# Designing a minibinder for a bacterial ferredoxin domain

The target is a (2Fe-2S) ferredoxin domain-containing protein from Granulibacter bethesdensis.

Target sequence: MADTPIKSVSTPWHDVLLICAKCNKKLKKRGFGKNARDSLSTALKNGLRQLGLRRTIRVAETGCFGVCPKKAICALRTGMAETILVIPAKTETVAILGRMELLPVPCVLPDEQD

Starting binder: GPDFEKLAKKLLKAKYEEIQYLIFNMAMSMPDSEETVKDFESVLEKIKEEAGDSPKGKYIIRVLEKLIANQKKNLAEEAAEN

Predicted structure:
């Protein structure tokens, strides 16, 4: 039944942020961003744009993770898929991205470099 | 704006581990606009004037320059799509 071979398409993606669609629906796609008016998806996409990661980190919704928290949303980064983050509504986007290890690692720059 | 004036002062007093949080938290709360870019450029210039020779100042400058470059790229991409 496979008259056409499976093709591949290259992407620039290094990882995917997966958001539980059921949790998002329970929060009516709000609870994040400025004044808690945004969905987690919108807030994460905006944060990734500010970090210059929007092209390399994909945001997507997926089926239920089975945790079903109240006033929170489950999400994970696929490179860290052994851990599901249970993110309370109104959590700052920068904090979420920090927990996903997407903020640059702070370093004290030595005076000597190269 | 007054929020951005406070940002420059906060950055100069902040611990190293707080600097990225402060900068990106402000950026994520602002609209994608040329006015926002100009506001961050004003903070950048103030840091250069006040602390450009110090290790902390140089770090803040690097983070701000990265952010501003991203913001300008994002605005250019939006304009090209319209």
């Amino acid at each position: 039944m496979a008259d056409t071979p499976i093709k591949s398409v290259s992407t620039p993606w290094h990882d995917v942020l997966l958001i539980c669609a059921k949790c998002n629906k329970k929060l009516k796609k709000r609870g994040f961003g400025k004044n808690a008016r945004d969905s987690l998806s919108t807030a994460l996409k905006n944060g990734l744009r500010q970090l210059g990661l929007r092209r390399t980190i994909r945001v997507a919704e997926t089926g239920c993770f089975g945790v079903c928290p109240k006033k929170a949303i489950c999400a994970l980064r696929t490179g860290m898929a052994e851990t599901i983050l249970v993110i309370p509504a109104k959590t700052e986007t920068v904090a979420i991205l920090g927990r996903m290890e997407l903020l640059p690692v702070p370093c004290v720059l030595p005076d000597e470099q190269d | 704006g007054p929020d951005f004036e406070k940002l420059a002062k906060k950055l100069l007093k902040a611990k190293y581990e707080e600097i990225q949080y402060l900068i990106f938290n402000m950026a994520m709360s602002m609209p994608d606009s040329e006015e926002t870019v100009k506001d961050f450029e004003s903070v950048l210039e103030k840091i250069k004037e006040e602390a450009g020779d110090s290790p902390k100042g140089k770090y803040i400058i690097r983070v701000l320059e990265k952010l501003i470059a991203n913001q300008k790229k994002n605005l250019a991409e939006e304009a090209a799509e319209n």

Every structure and binding effect described here is predicted by computation, not measured.

## Around target Arg49, Gln50 and Leu51

Problem: The starting binder is our first reference. Its Gln20, Tyr21 and Asn70 hydrogen-bond to target Pro104, Glu92 and Gln50, respectively, and Ala27 rests on Gln50. Evaluate Q20L+Y21W+A27Y+N70Y: better predicted binder, worse, or equivalent?

Solution: Far worse. The candidate has no reliable docked position. Added bulk may crowd the interface, but no single mutation can be blamed.

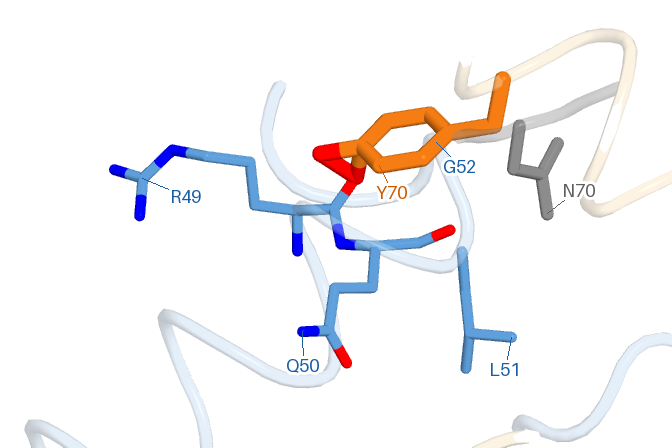
N70Y beside target Arg49, Gln50 and Leu51, with the old side chain gray, the new one orange and the target blue. In every panel, a dashed line is a polar contact in that particular model; only those that persist from model to model count as bonds in the text.

Problem: Binder Asn74 lies against target Arg49 and hydrogen-bonds to its backbone. Can you tell me whether N74A improves predicted affinity?

Solution: No, it drops. Alanine still touches Arg49, but that bond disappears, as does binder Gln20's bond to target Pro104. A methyl group may be too small here.

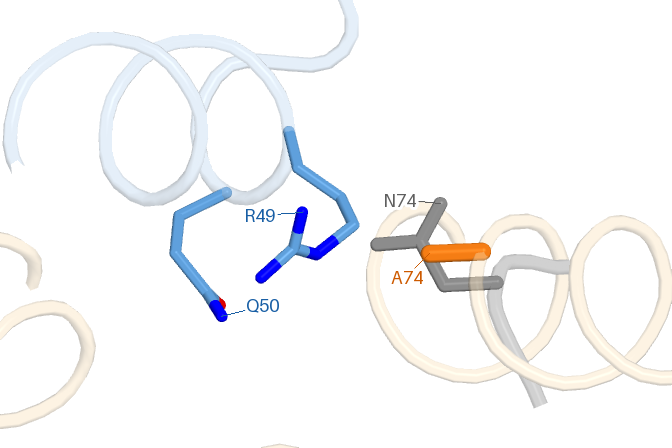
N74A beside target Arg49 and Gln50.

Problem: Would N74Q, lengthening that same amide against target Arg49, make a better or a worse binder?

Solution: A far worse one, by prediction. Glutamine touches Arg49 and bonds to its side chain instead of its backbone. These contacts do not explain so large a loss.

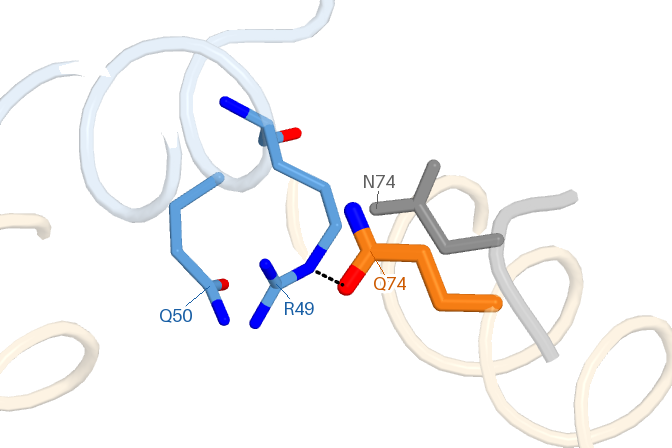
N74Q beside target Arg49 and Gln50.

Problem: Binder Gln71 only grazes target Gln50. In the model, does Q71L tighten or loosen the complex?

Solution: It loosens it. Leucine is equally peripheral, but binder Tyr21 loses its bond to target Glu92, and binder Phe24 trades target Gln50 for Pro104. The effect may be indirect.

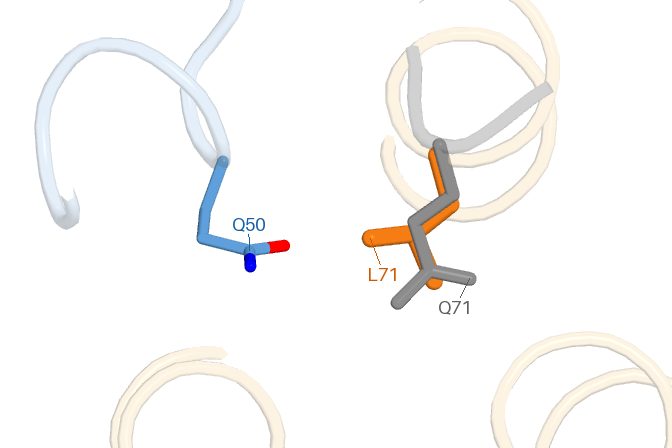
Q71L beside target Gln50.

Problem: Binder Met28 nestles among target Gly47, Gln50, Leu51, Thr93, Val94 and Leu97, its backbone bonded to Asn46. Binder Phe24 covers target Gln50 and Leu51, while Glu17 and Lys66 scarcely reach the target. How do you rate E17D+F24I+M28I+K66R?

Solution: It is a worse predicted binder. Ile28 keeps only Gly47 and Thr93, Ile24 touches Leu51 and Val94, and Asp17 and Arg66 add little. Branched isoleucine probably cannot match methionine's reach, though the mutations are not separated.

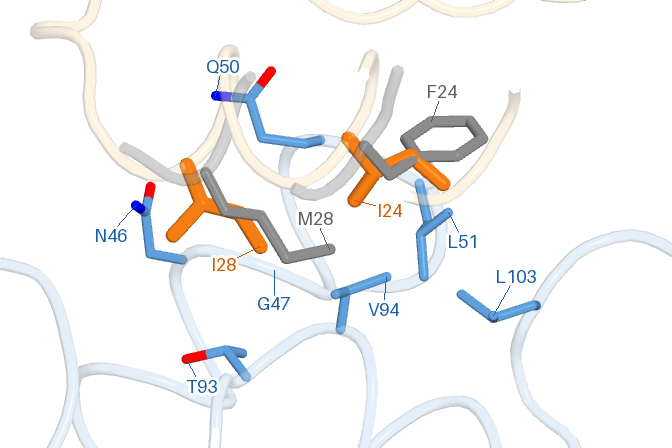
M28I and F24I among target Gly47, Gln50, Leu51, Thr93 and Val94.

Problem: Binder Gln20 and Asn74 bond to the target backbone at Pro104 and Arg49; Ala27 touches target Gln50 and Gln71 skims it. Does Q20M+A27L+Q71R+N74Q raise predicted affinity?

Solution: No, it falls. The binder shifts: Met20 meets target Leu103 and Pro104, Leu27 touches Gln50, Arg71 bonds to Gln50, and Gln74 bonds to the Arg49 and Arg54 backbones. Lost packing by binder Tyr21 and Asn25, on target Ala95 and Val94, may offset the new bonds.

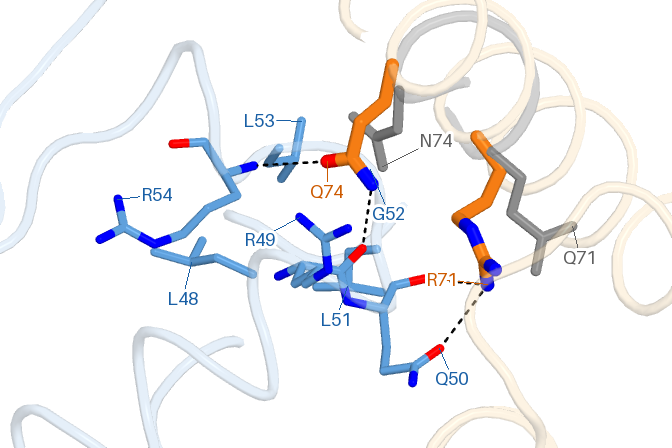
N74Q and Q71R near target Arg49, Gln50 and Arg54, with the old binder overlaid on the new pose.

## Along the target's C-terminal loop

Problem: Binder Tyr16, at the start of helix 2, leans on target Val108. Would you expect a better or a worse binder from Y16P?

Solution: A better one, by prediction, and it becomes the reference. Pro16 contacts target Leu109 instead. Proline is well tolerated at the start of a helix, and its compact ring may fit this loop more closely.

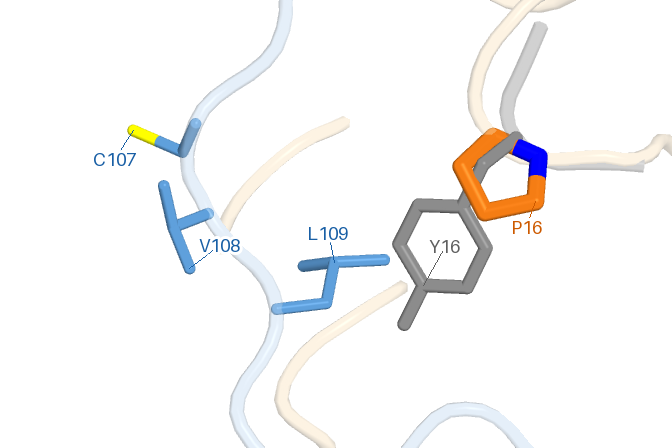
Y16P beside target Val108 and Leu109.

Problem: Binder Lys66 only brushes target Leu51 and Pro104. Is the modelled complex tighter or looser with K66Y?

Solution: Tighter, and the mutation is carried forward. Tyr66 lies against target Leu51, Pro104 and Val105 and bonds to the Leu51 backbone. A nonpolar ring with a polar tip plausibly suits this hydrophobic patch better than a charged chain.

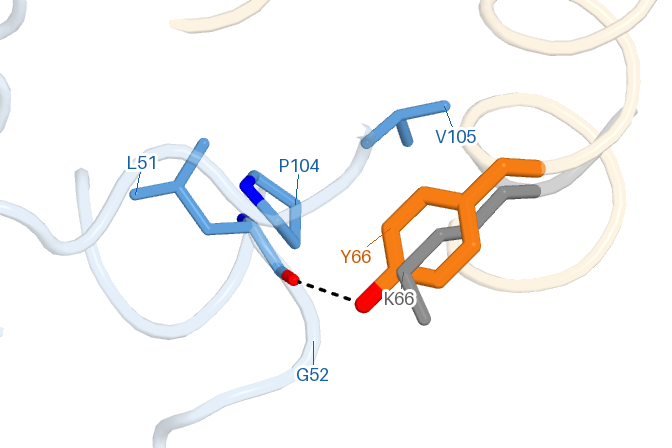
K66Y beside target Leu51, Pro104 and Val105.

Problem: Binder Tyr59 and Tyr66 bond to the target backbone at Val105 and Leu51. Tyr21 covers target Val94 and Ala95, and Phe24 covers Gln50, Leu51 and Pro104. Judge Y21M+F24Y+Y59E+Y66F: better, worse, or equivalent?

Solution: Far worse in predicted binding. Both bonds vanish. Glu59 retains only target Pro106, Phe66 only Leu51 and Met21 only Val94, while Tyr24 leaves Pro104. Thinner packing and lost bonds probably both contribute.

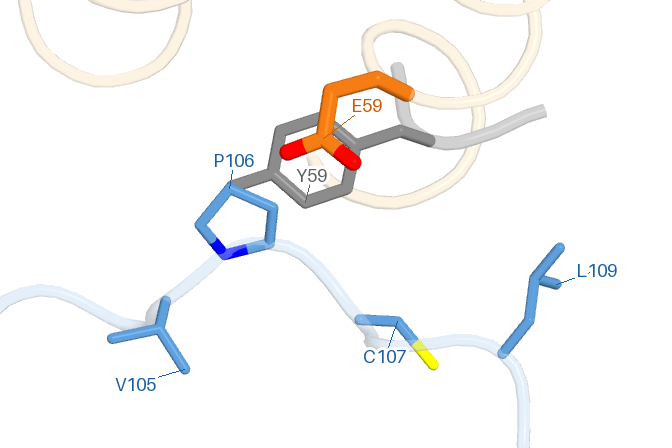
Y59E beside target Val105, Pro106 and Cys107.

Problem: Binder Ser29 is almost out of reach of target Lys34. Is affinity expected to improve with S29Q?

Solution: No, predicted affinity is steady, and the reference stays. Glutamine makes equally little contact, which probably explains it.

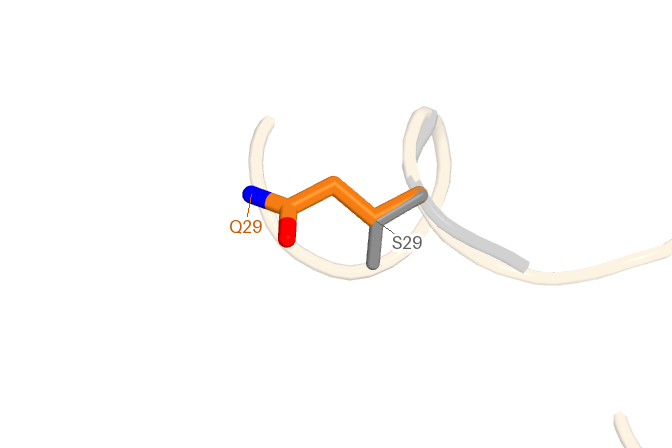
S29Q, with no target residue close enough to draw.

Problem: Binder Arg62 touches target Val105 and bonds to the Pro106 backbone. Does the charge reversal R62E make a better or a worse binder?

Solution: Neither; the prediction stays comparable. Glutamate keeps the Val105 contact without the bond, suggesting that the bond and the positive charge are dispensable.

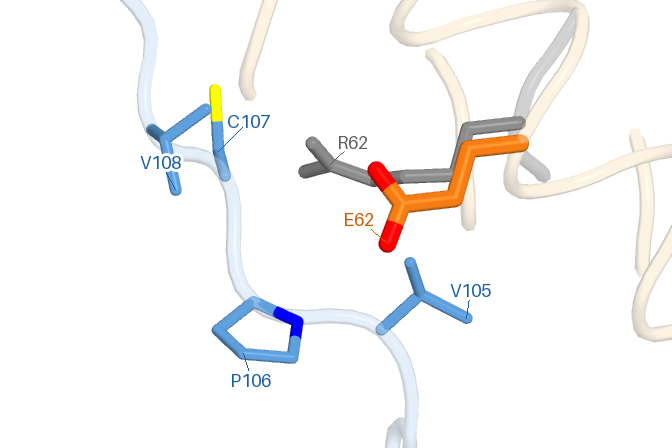
R62E beside target Val105 and Pro106.

Problem: Return to binder Tyr21 on target Val94 and Ala95, Phe24 on Gln50, Leu51 and Pro104, and the backbone-bonding Tyr59 and Tyr66. Does Y21F+F24Y+Y59F+Y66F, changing only hydroxyls, tighten or loosen the modelled complex?

Solution: It loosens it. Phe21 keeps its partners and Tyr24 gains a bond to the Pro104 backbone, but Phe59 and Phe66 lose their bonds, and Phe59 moves to target Leu109. Those hydroxyls may anchor the rings, although neither is tested alone.

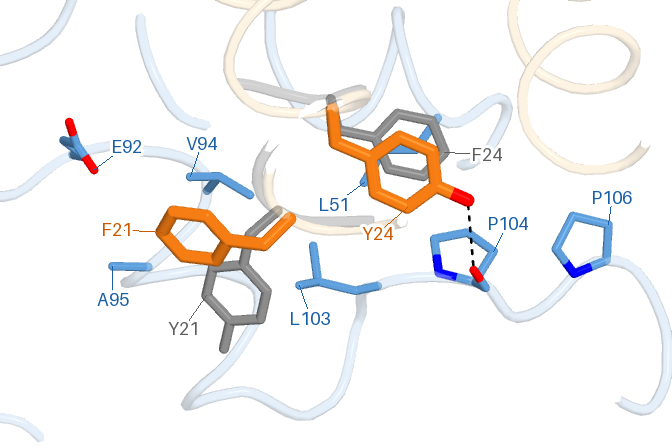
F24Y and Y21F among target Leu51, Val94, Ala95 and Pro104.

## The rim and centre of the interface

Problem: Binder Glu17 has no stable partner, Asn25 touches target Val94, Ser29 grazes Lys34, and Asn74 bonds to the Arg49 backbone. Evaluate E17S+N25H+S29Q+N74I: better, worse, or equivalent?

Solution: A better predicted binder, and the new reference. Ser17 hydrogen-bonds to target Asp111, which binder Lys15 and Pro16 now also touch. His25 spans target Glu92 and Val94, Gln29 bonds through its backbone to Lys34, and Ile74 rests on Arg49 without a bond. Removing a negative charge near Asp111 may help, but credit belongs to the set; S29Q alone was neutral.

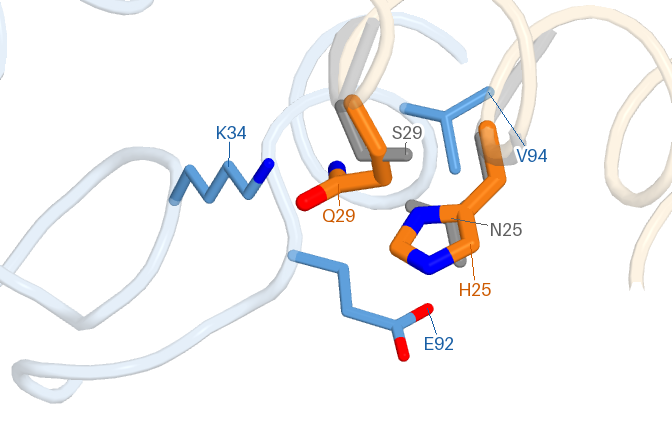
N25H and S29Q near target Lys34, Glu92 and Val94.

Problem: Binder Gln20 bonds to the target's Val105 backbone, Met28 sits between Leu51 and Val94, Asp32 forms a salt bridge with Arg49, and Tyr66 bonds to Leu51. Could you say whether Q20R+M28H+D32Y+Y66T improves predicted affinity?

Solution: No, it drops sharply. Arg20 bonds to target Pro104, and His28 and Tyr32 to Gln50, but His28 leaves Gly47 and Leu51, the salt bridge goes, and Thr66 has no lasting contact. Lost hydrophobic packing is a likely cause, though no mutation is isolated.

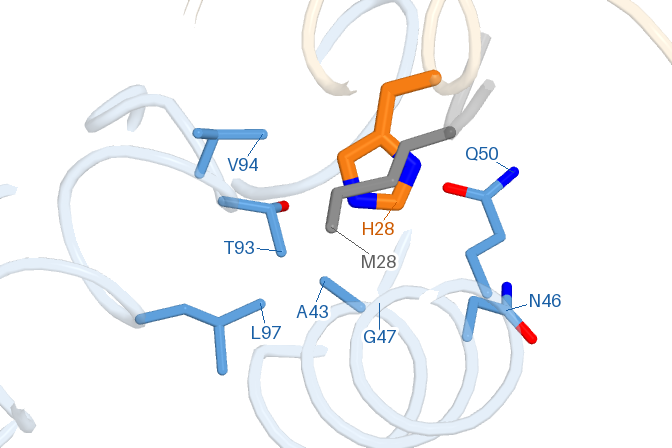
M28H among target Gly47, Gln50, Thr93 and Val94.

Problem: Binder Pro55 rests on target Leu109. Does P55D give a better or a worse binder?

Solution: Neither; predicted binding is comparable. Aspartate also touches Leu109, and this edge position probably leaves its charge in water.

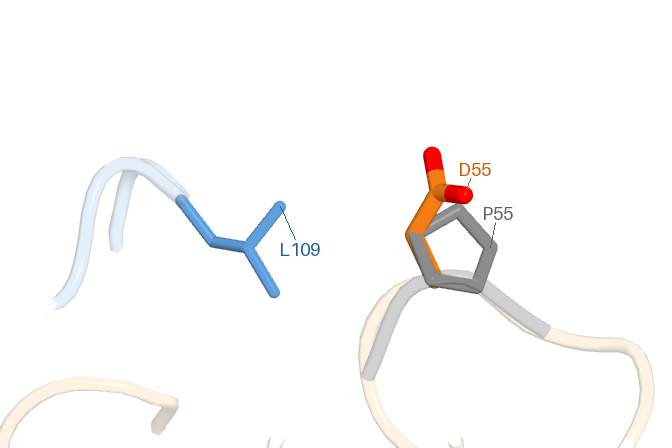
P55D beside target Leu109.

Problem: Binder Gln29 bonds through its backbone to target Lys34. Does the model show Q29M tightening or loosening the complex?

Solution: Neither; it is essentially unchanged. Methionine keeps the bond, which needs no particular side chain, and its added packing on Lys34 apparently counts for little.

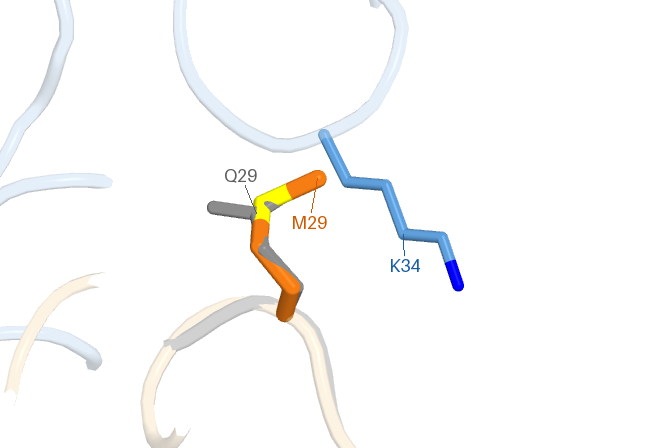
Q29M beside target Lys34.

Problem: Binder Lys15 lies against target Asp111. What is your predicted verdict on K15R: better, worse, or equivalent?

Solution: Equivalent. Arginine keeps the same charge and contact, so it presumably does the same job.

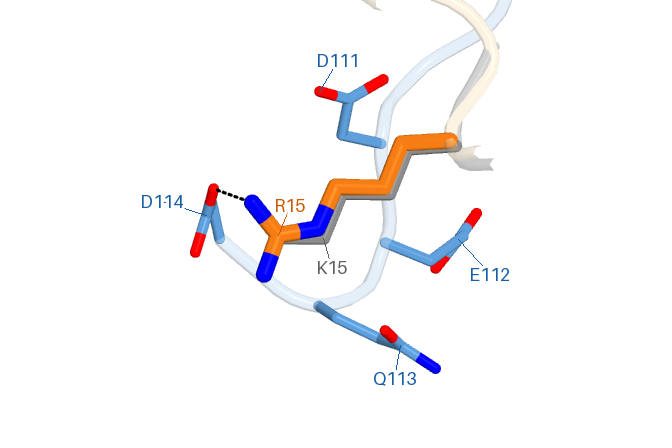
K15R near target Asp111, Glu112 and Asp114.

Problem: Binder Asp32 pairs with target Arg49 and hydrogen-bonds to Gln50. Does D32P increase predicted affinity?

Solution: No, it holds steady, and the reference stays. Proline gives up both interactions and rests on Gln50, while binder Ala27, Met30 and Gln71 gain bonds to that residue. These may compensate, or the salt bridge may contribute little.

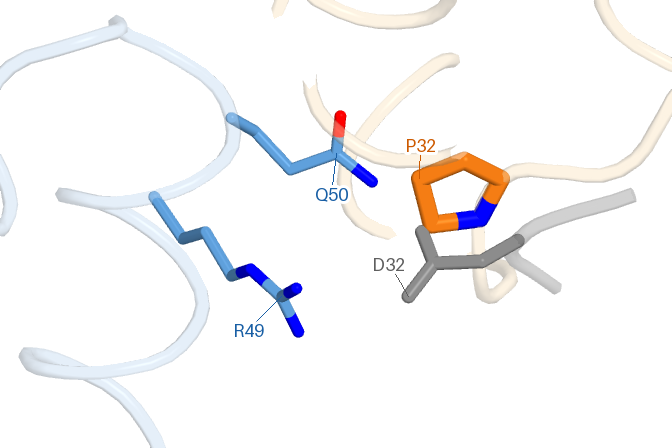
D32P beside target Arg49 and Gln50.

## The whole interface

The best design carries Y16P+E17S+N25H+S29Q+K66Y+N74I. Its interface is modelled with confidence, and it is predicted to bind far better than the starting binder.

Final binder: GPDFEKLAKKLLKAKPSEIQYLIFHMAMQMPDSEETVKDFESVLEKIKEEAGDSPKGKYIIRVLEYLIANQKKILAEEAAEN

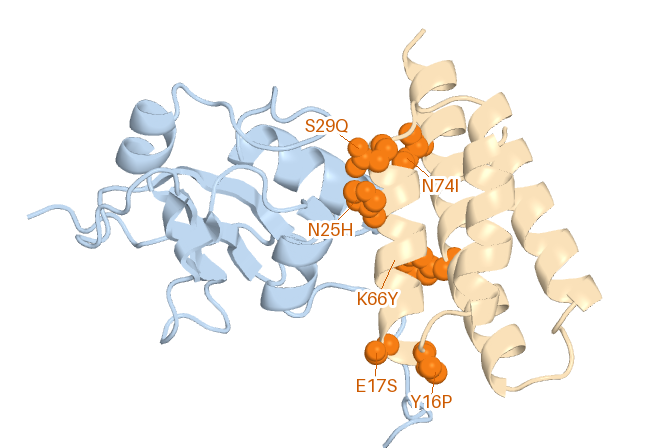
The final complex, with the target pale blue, the binder pale orange, and side chains that differ from the start as orange spheres.

The predictions favor a hydrophobic centre on binder helix 2: flexible Met28 reaching between target Leu51 and Val94, flanked by aromatic rings at 21 and 24. On helix 4 they favor tyrosines at 59 and 66, which combine nonpolar packing with bonds to the target backbone at Val105 and Leu51. Of these positions, only 66 is tested alone.

Toward target Leu109 and Asp111, they favor compact Pro16 and, as part of a set, small, uncharged Ser17. That set also places His25 on target Glu92 and Val94, and Ile74 on Arg49. Binder positions 15, 29, 32, 55 and 62 tolerate the single substitutions tried.

The predictions disfavor alanine or glutamine at binder position 74, leucine at 71, and combinations that add several bulky residues, replace Met28 or remove the tyrosines at 59 and 66. New hydrogen bonds do not appear to make up for lost central packing.